# Fitting a nanobody to a KOW domain

The surface this nanobody covered was a patchwork of short strands and loops, with acidic, basic and aromatic side chains close together. It belonged to a KOW domain-containing protein from Myxococcia. Every structure and outcome here came from comparing computed models, and none was measured.

The target: MLTYTPSEKERLLSLCPFQIGERVKFKSGHDLAGKQGTITRIRPSHLIRDKLLIAVDVDDVEDDFENFGYAEHLDRIESKQPPVQTT

The starting nanobody: QVQLVETGGGLVQAGGSLRLSCVASGGTFSRYNMGWFRQAPGKERDFVAGINSIEGYAYYQDSVKGRFTISRDNAKNTVYLQMNSLKPEDTAVYYCKARSYGSTGSNDYYDVWGRGTLVTVSS

This is the structural model for those sequences.
């Protein structure tokens, strides 16, 4: 299993294009292609150097299974709320 | 097509330990997300522990963290639940669950449950 120093973890996490709480959709080429969900965790991969393993709470799936993908498996989707002009 | 059989349940004193096993047959075991669930009398079935097919990542409900350990042995098509420091509230029927997904480009997924194994923790 790969290990990372604390500074390597911090650097890798800082390069992630996604944040916890973000809405995403699985792309074609993943077992969950087409499913949507909310990112719950982001952590370094212990199998593939310099990749992040991203946990997604998939909509409409029963039980508390965590489902994972790498960043290239995911597209950001916009929130349901349109931009609101504020002062 | 995948079938799951749990073993290892029984009667144990509080503070004791048990190891549950779930043997899978059919399909490609290394691709399954595996989990343990439990149902206490009069309650709904609850998640206990899961182990992901990606990297074998293990995760737990808070009430069992530090006491229970999930593991998998892909060579034996088996997932384990080591239960330590057992409490009377851990008394339940424990179920193994396997989740697999269809071929690439399919939105299908398949859940299969085992028959369950009873764990009774006496005070």
């Amino acid at each position: 299993m790969l290990t990372y120093t604390p500074s390597e973890k911090e650097r890798l996490l800082s390069l992630c294009p996604f944040q916890i709480g973000e809405r995403v959709k699985f792309k074609s080429g993943h077992d969950l292609a087409g499913k949507q969900g909310t990112i719950t965790r982001i952590r370094p991969s212990h199998l593939i150097r310099d990749k992040l393993l991203i946990a997604v709470d998939v909509d409409d799936v029963e039980d508390d299974f965590e489902n994972f993908g790498y960043a290239e498996h995911l597209d950001r989707i916009e929130s349901k709320q349109p931009p609101v002009q504020t002062t | 097509q995948v079938q799951l059989v749990e073993t290892g349940g029984g009667l144990v004193q509080a503070g004791g330990s048990l190891r549950l096993s779930c043997v899978a047959s059919g399909g490609t075991f290394s691709r399954y997300n595996m989990g343990w669930f439990r149902q206490a009398p009069g309650k709904e079935r609850d998640f206990v522990a899961g182990i992901n097919s990606i990297e074998g990542y293990a995760y737990y409900q808070d009430s069992v963290k530090g006491r229970f350990t999930i593991s998998r042995d892909n060579a034996k098509n088996t997932v384990y639940l080591q239960m330590n420091s057992l409490k009377p509230e851990d008394t339940a029927v424990y179920y193994c669950k396997a989740r697999s997904y269809g071929s690439t480009g399919s939105n299908d997924y398949y859940d299969v449950w085992g028959r369950g194994t009873l764990v009774t923790v006496s005070s």

Residues are numbered sequentially along each chain, without an antibody numbering scheme. Each candidate was built on the current lead, initially the starting nanobody, and compared with it.

## 1. I54->R + Y59->R

In the binder's CDR2, I54 lay against target L53, F68 and Y70, while Y59 touched target F65 and hydrogen-bonded to the E66 backbone. Predicted binding was about the same, so the lead stayed. R54 bonded to target H30 and the F68 backbone, and R59 to the D63 backbone. New polar contacts may simply have offset lost packing.

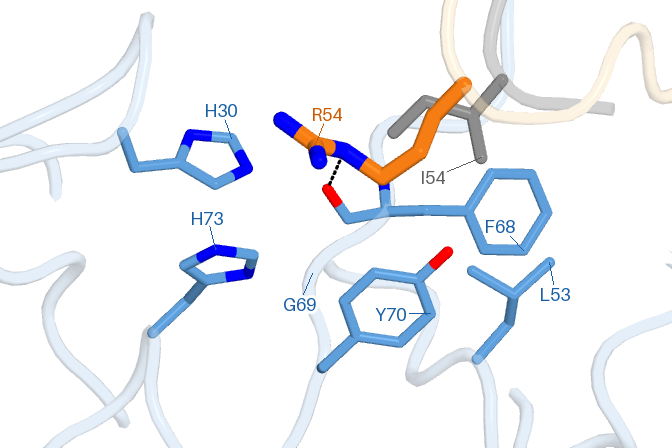
I54->R near target H30, L53, F68 and Y70, with the old side chain gray, the new one orange and the target blue. Only one of the repeated predictions is pictured each time, with dashes for its possible hydrogen bonds; the text follows the consensus of the predictions, so the two can differ.

## 2. Y57->W

Binder Y57, also in CDR2, hydrogen-bonded to target R43 and rested against F68. The prediction came out level, and the replacement was set aside. The model could not place the tryptophan reliably, leaving no contacts to interpret.

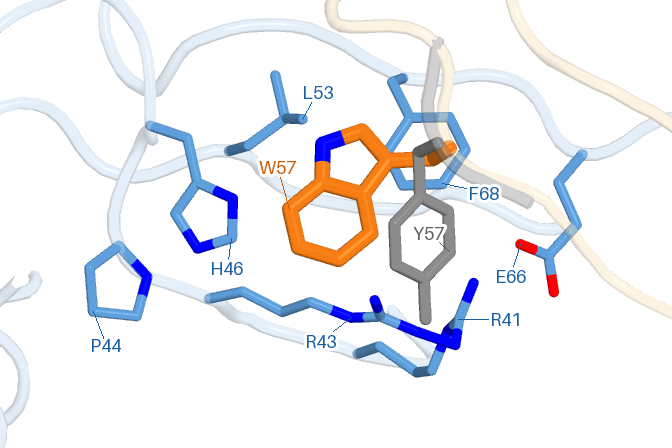
Y57->W beside target R41, R43 and F68.

## 3. Y101->T + Y109->E

In CDR3, binder Y101 touched target D31 and L32 and bonded to N67, while Y109 leaned on target V61. Predicted affinity was lower, and the pair was dropped. No dependable pose emerged. Losing either ring, or adding an acid near an acidic target loop, could have been responsible.

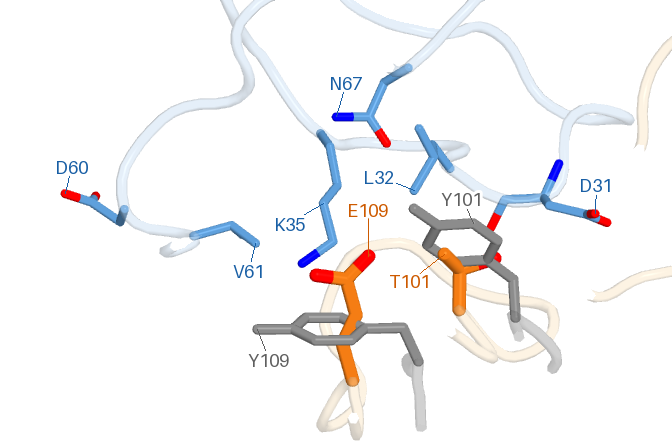
Y101->T + Y109->E near target D31, L32, V61 and N67.

## 4. Y57->F + Y109->V

These replacements removed the binder hydroxyl by target R43 and the ring on target V61. Predicted binding hardly moved, and the lead was unchanged. F57 nestled among target R41, R43, L53 and F68, whereas V109 found no lasting partner. Neither that hydroxyl nor that ring appeared essential.

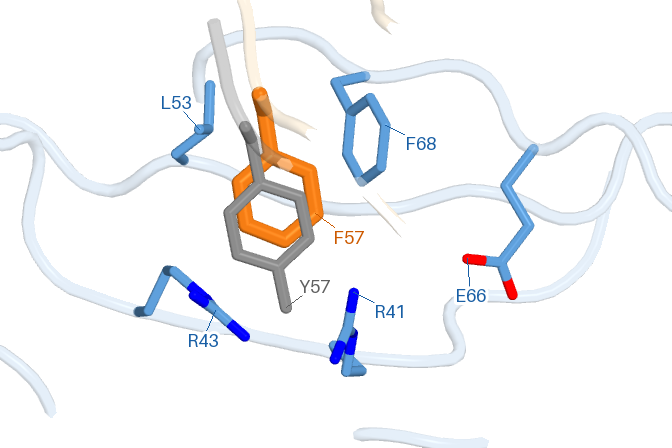
Y57->F among target R41, R43, L53 and F68.

## 5. E55->D + Y101->F

Binder E55, in CDR2, hydrogen-bonded to target S45, Y70 and the H46 backbone, and Y101 bonded to target N67. This candidate came out ahead in the prediction and became the current lead. D55 kept the bond to S45, F101 settled against target L32, K35, V61 and N67, and the CDR3 backbone gained bonds to K35. The shorter acid or the less polar ring may have fitted better, but their effects could not be separated.

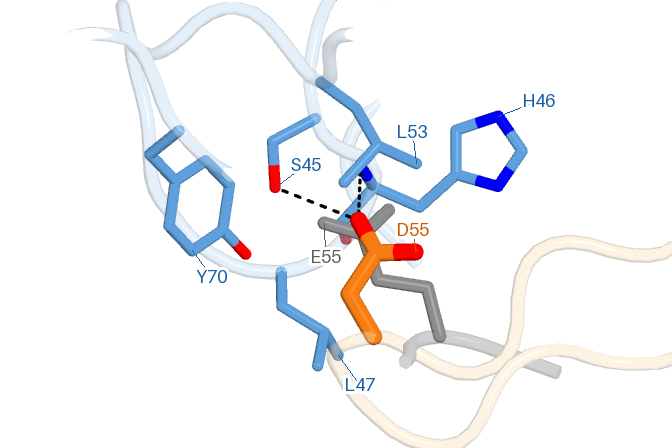
E55->D beside target S45, H46, L47 and Y70.

## 6. N52->S

Binder N52, in CDR2, sat against target F68. With serine, predicted binding was stronger, and the replacement was kept. S52 still touched F68, and binder I54 regained its own contact with that ring. The smaller side chain probably let the loop settle closer.

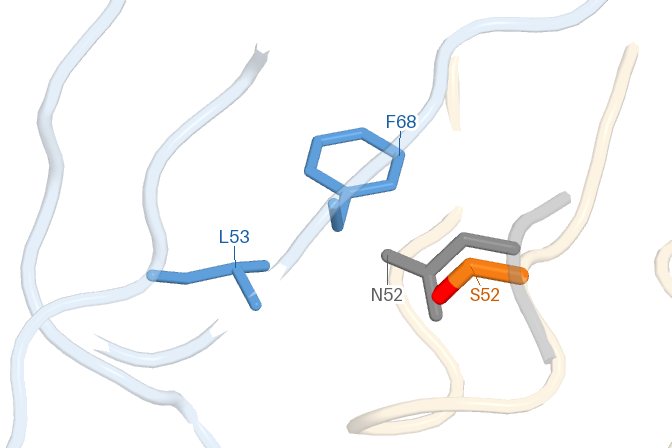
N52->S next to target L53 and F68.

## 7. R31->K + N33->D

In CDR1, binder R31 formed a salt bridge with target D31, and N33 touched target F65. Predicted affinity was far lower, so neither replacement advanced. K31 only grazed D31, while D33 stayed on F65. The missing salt bridge was the natural suspect, although this pair could not establish that.

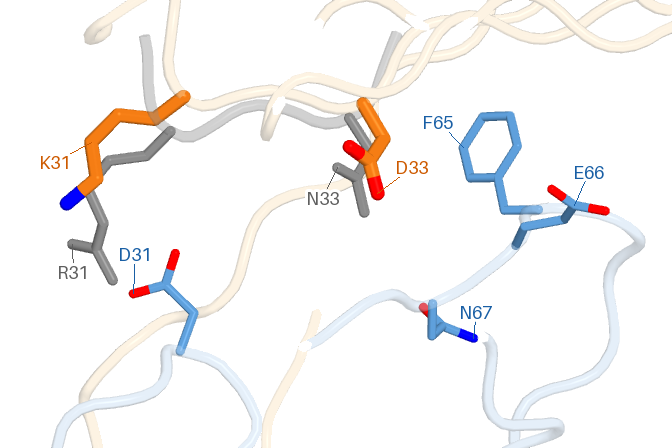
R31->K + N33->D near target D31 and F65.

## 8. D55->Y + R99->E

In the current lead, D55 bonded to target S45, Y70 and the H46 backbone. Binder R99, in CDR3, bonded to the target's E62 backbone and lay on F65. The candidate fell far behind in the prediction and was discarded. The nanobody docked differently, with Y55 on target G29 and E99 paired with target R43. Disrupting the bonds at 55, or reversing a charge beside the acidic loop, may have undone the original fit.

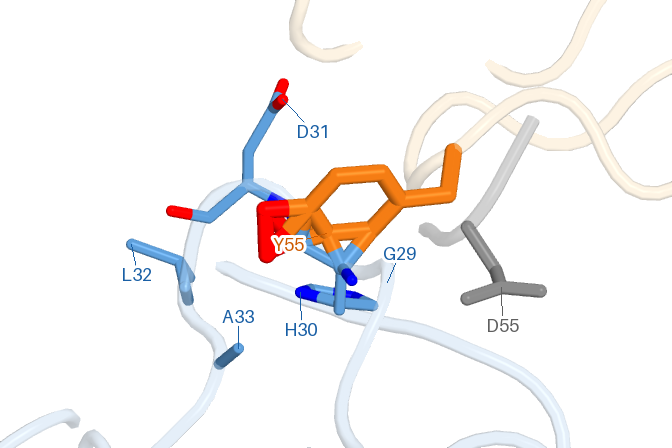
D55->Y in superimposed designs, with target G29, H30 and D31.

## 9. N33->D + G56->S + S106->T

Binder N33 touched target F65, while G56 in CDR2 and S106 in CDR3 had no persistent partners. Together the replacements were expected to enhance affinity, and all were carried forward. D33 remained on F65, and the other two still made no lasting contact, so the contacts did not explain the gain. Aspartate at 33 was evidently tolerable.

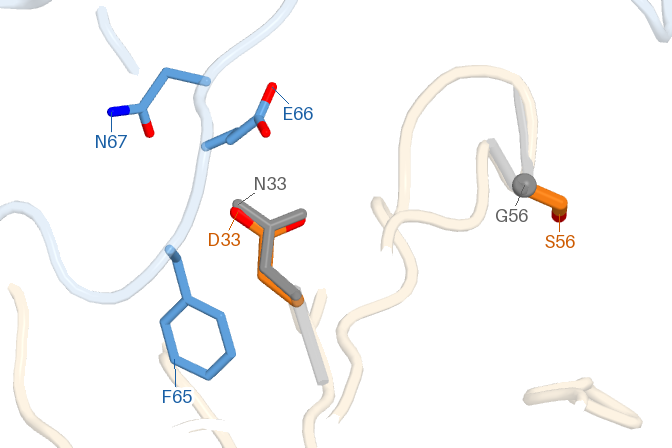
N33->D + G56->S, with target F65, E66 and N67.

## 10. D55->Y + G105->P

Binder D55 was bonded to target S45 and Y70, and G105, in CDR3, just brushed target A33. Predicted binding was much weaker, and the lead stood. The pose was uncertain. Tyrosine may have crowded the polar site, or proline may have constrained CDR3.

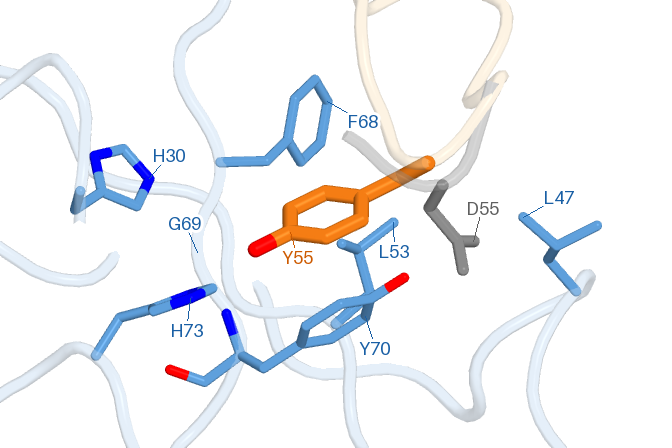
D55->Y overlaid on the lead's pose, near target L47, L53 and Y70.

## 11. D55->Y + N107->E

The same replacement beside target S45 was paired with one at binder N107, a CDR3 residue that skimmed target K35. The pair was expected to reduce affinity sharply and was rejected. Again no reliable pose emerged. Three large setbacks now shared Y55, which implicated it without isolating it.

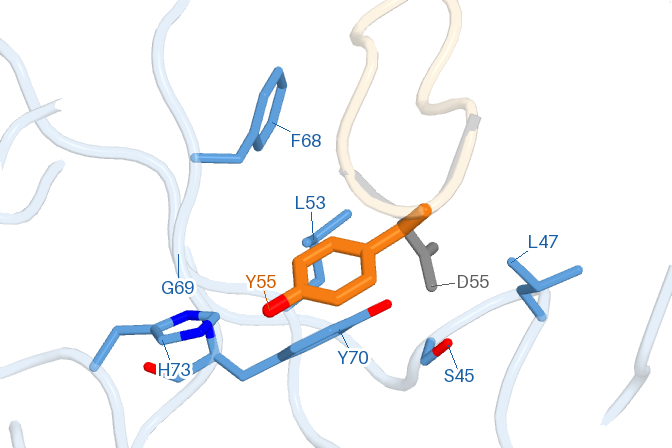
D55->Y overlaid on the lead's pose, near target S45, L53 and Y70.

## 12. R31->K

This time the binder arginine paired with target D31 was replaced alone. Predicted affinity was far lower, and arginine stayed. K31 held no stable contact, and the pose shifted. Positive charge was apparently insufficient: arginine's longer reach and flat guanidinium group likely suit this carboxylate better.

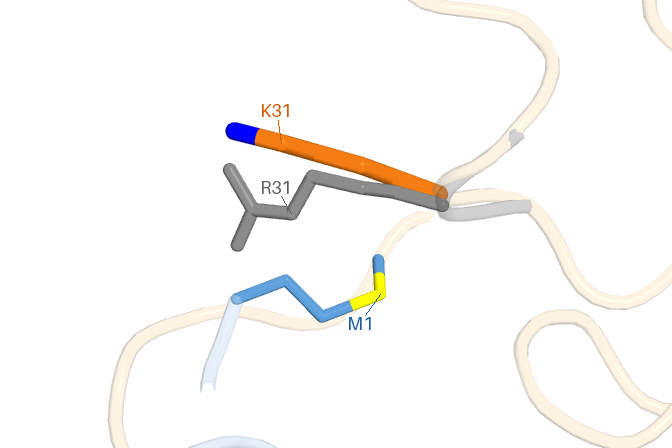
R31->K in superimposed designs, with target M1.

## 13. D55->L

Leucine, similar in shape to aspartate but nonpolar, replaced the binder residue bonded to target S45, Y70 and the H46 backbone. It came out far behind in the prediction and was not kept. The model found no convincing pose. Since glutamate and aspartate had both bonded here, the site probably favored a carboxylate over a hydrophobic group or bulky ring.

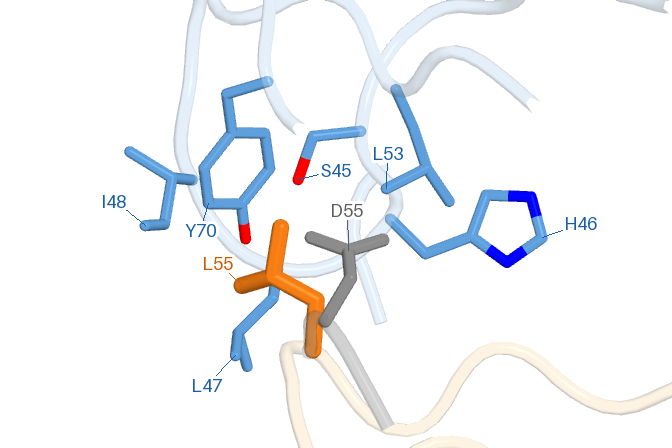
D55->L overlaid on the lead's pose, near target S45, H46 and Y70.

## 14. R31->G + Y59->L + Y109->F

Binder R31 paired with target D31, Y59 bonded to the target's E66 backbone, and Y109 touched target V61 and bonded to the E62 backbone. Predicted binding was much weaker, leaving the lead in place. The pose could not be trusted. Given the lysine result, losing R31 might have sufficed, though the other replacements could have contributed.

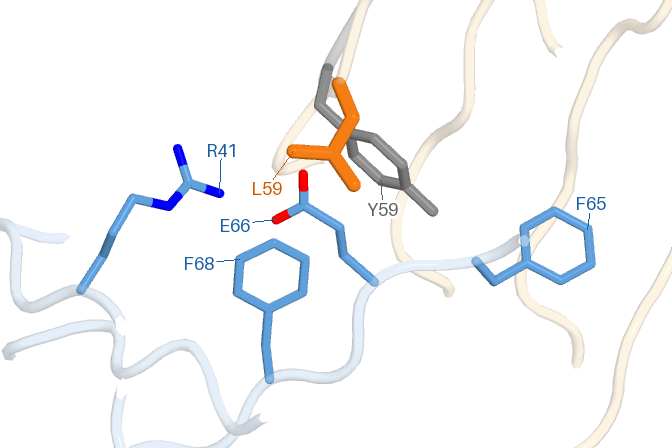
Y59->L overlaid on the lead's pose, near target F65, E66 and F68.

## 15. S53->A + D111->Y

Binder S53, in CDR2, had no regular partner, while D111, in CDR3, sat close to the like charge of target D64. Predicted affinity was higher, and this became the current lead. Y111 hydrogen-bonded to target D63 and lay on F65, and binder R99 gained a salt bridge with D63. A53 made no lasting contact. Trading repulsion for aromatic packing was the likely benefit, though it was never tested alone.

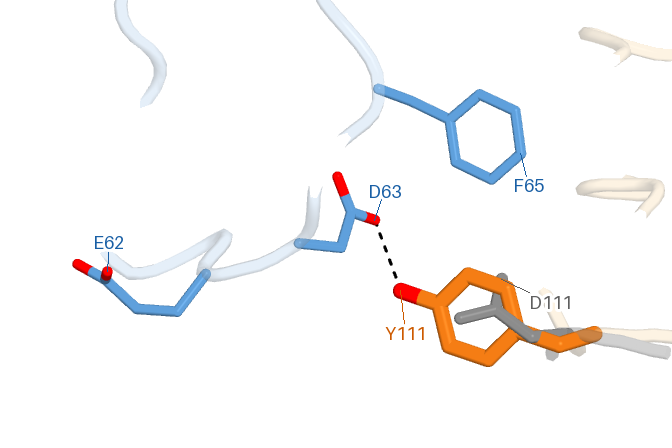
D111->Y beside target E62, D63 and F65.

## 16. D33->W

Binder D33, in CDR1, rested against target F65. Tryptophan was expected to reduce affinity, so aspartate remained. W33 spread across target F65, N67 and F68, but binder I54 lost F68 and G69, and R99 lost its bond to the target's E66 backbone. The large ring apparently displaced useful neighbors.

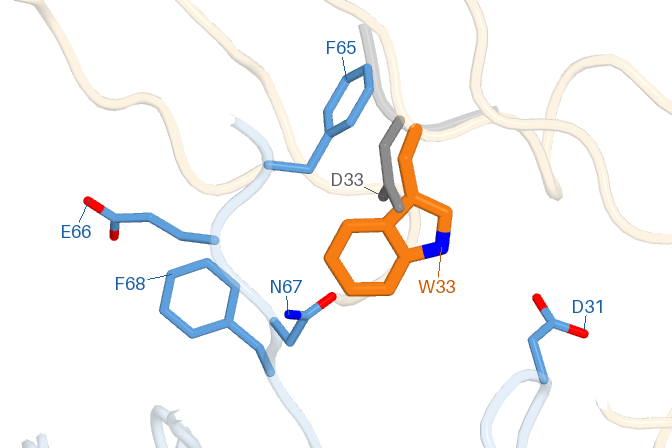
D33->W near target F65, N67 and F68.

## What the predictions favored

Candidate 15 was the best overall, with a confidently modelled interface and far stronger predicted binding than the start. It carried N33->D + N52->S + S53->A + E55->D + G56->S + Y101->F + S106->T + D111->Y.

The final nanobody: QVQLVETGGGLVQAGGSLRLSCVASGGTFSRYDMGWFRQAPGKERDFVAGISAIDSYAYYQDSVKGRFTISRDNAKNTVYLQMNSLKPEDTAVYYCKARSFGSTGTNDYYYVWGRGTLVTVSS

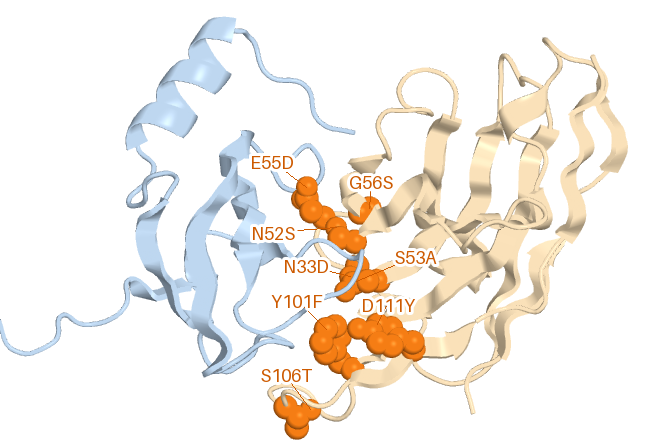
The whole final complex, with the target pale blue, the binder pale orange and side chains that differ from the start as orange spheres.

The predictions most clearly favored arginine at binder position 31, facing target D31, and an acid at 55, bonding to target S45 and Y70. Around target F65 and F68, they favored compact residues at binder 33 and 52, with I54, Y57 and Y59 supplying packing while tolerating some variation. In CDR3, the preferred arrangement put a ring at 101 against target L32, and arginine at 99 and tyrosine at 111 against target D63 and F65.

They argued against lysine at 31, leucine and probably tyrosine at 55, and tryptophan at 33. More tentatively, they disfavored CDR3 acids facing the target's acidic loop.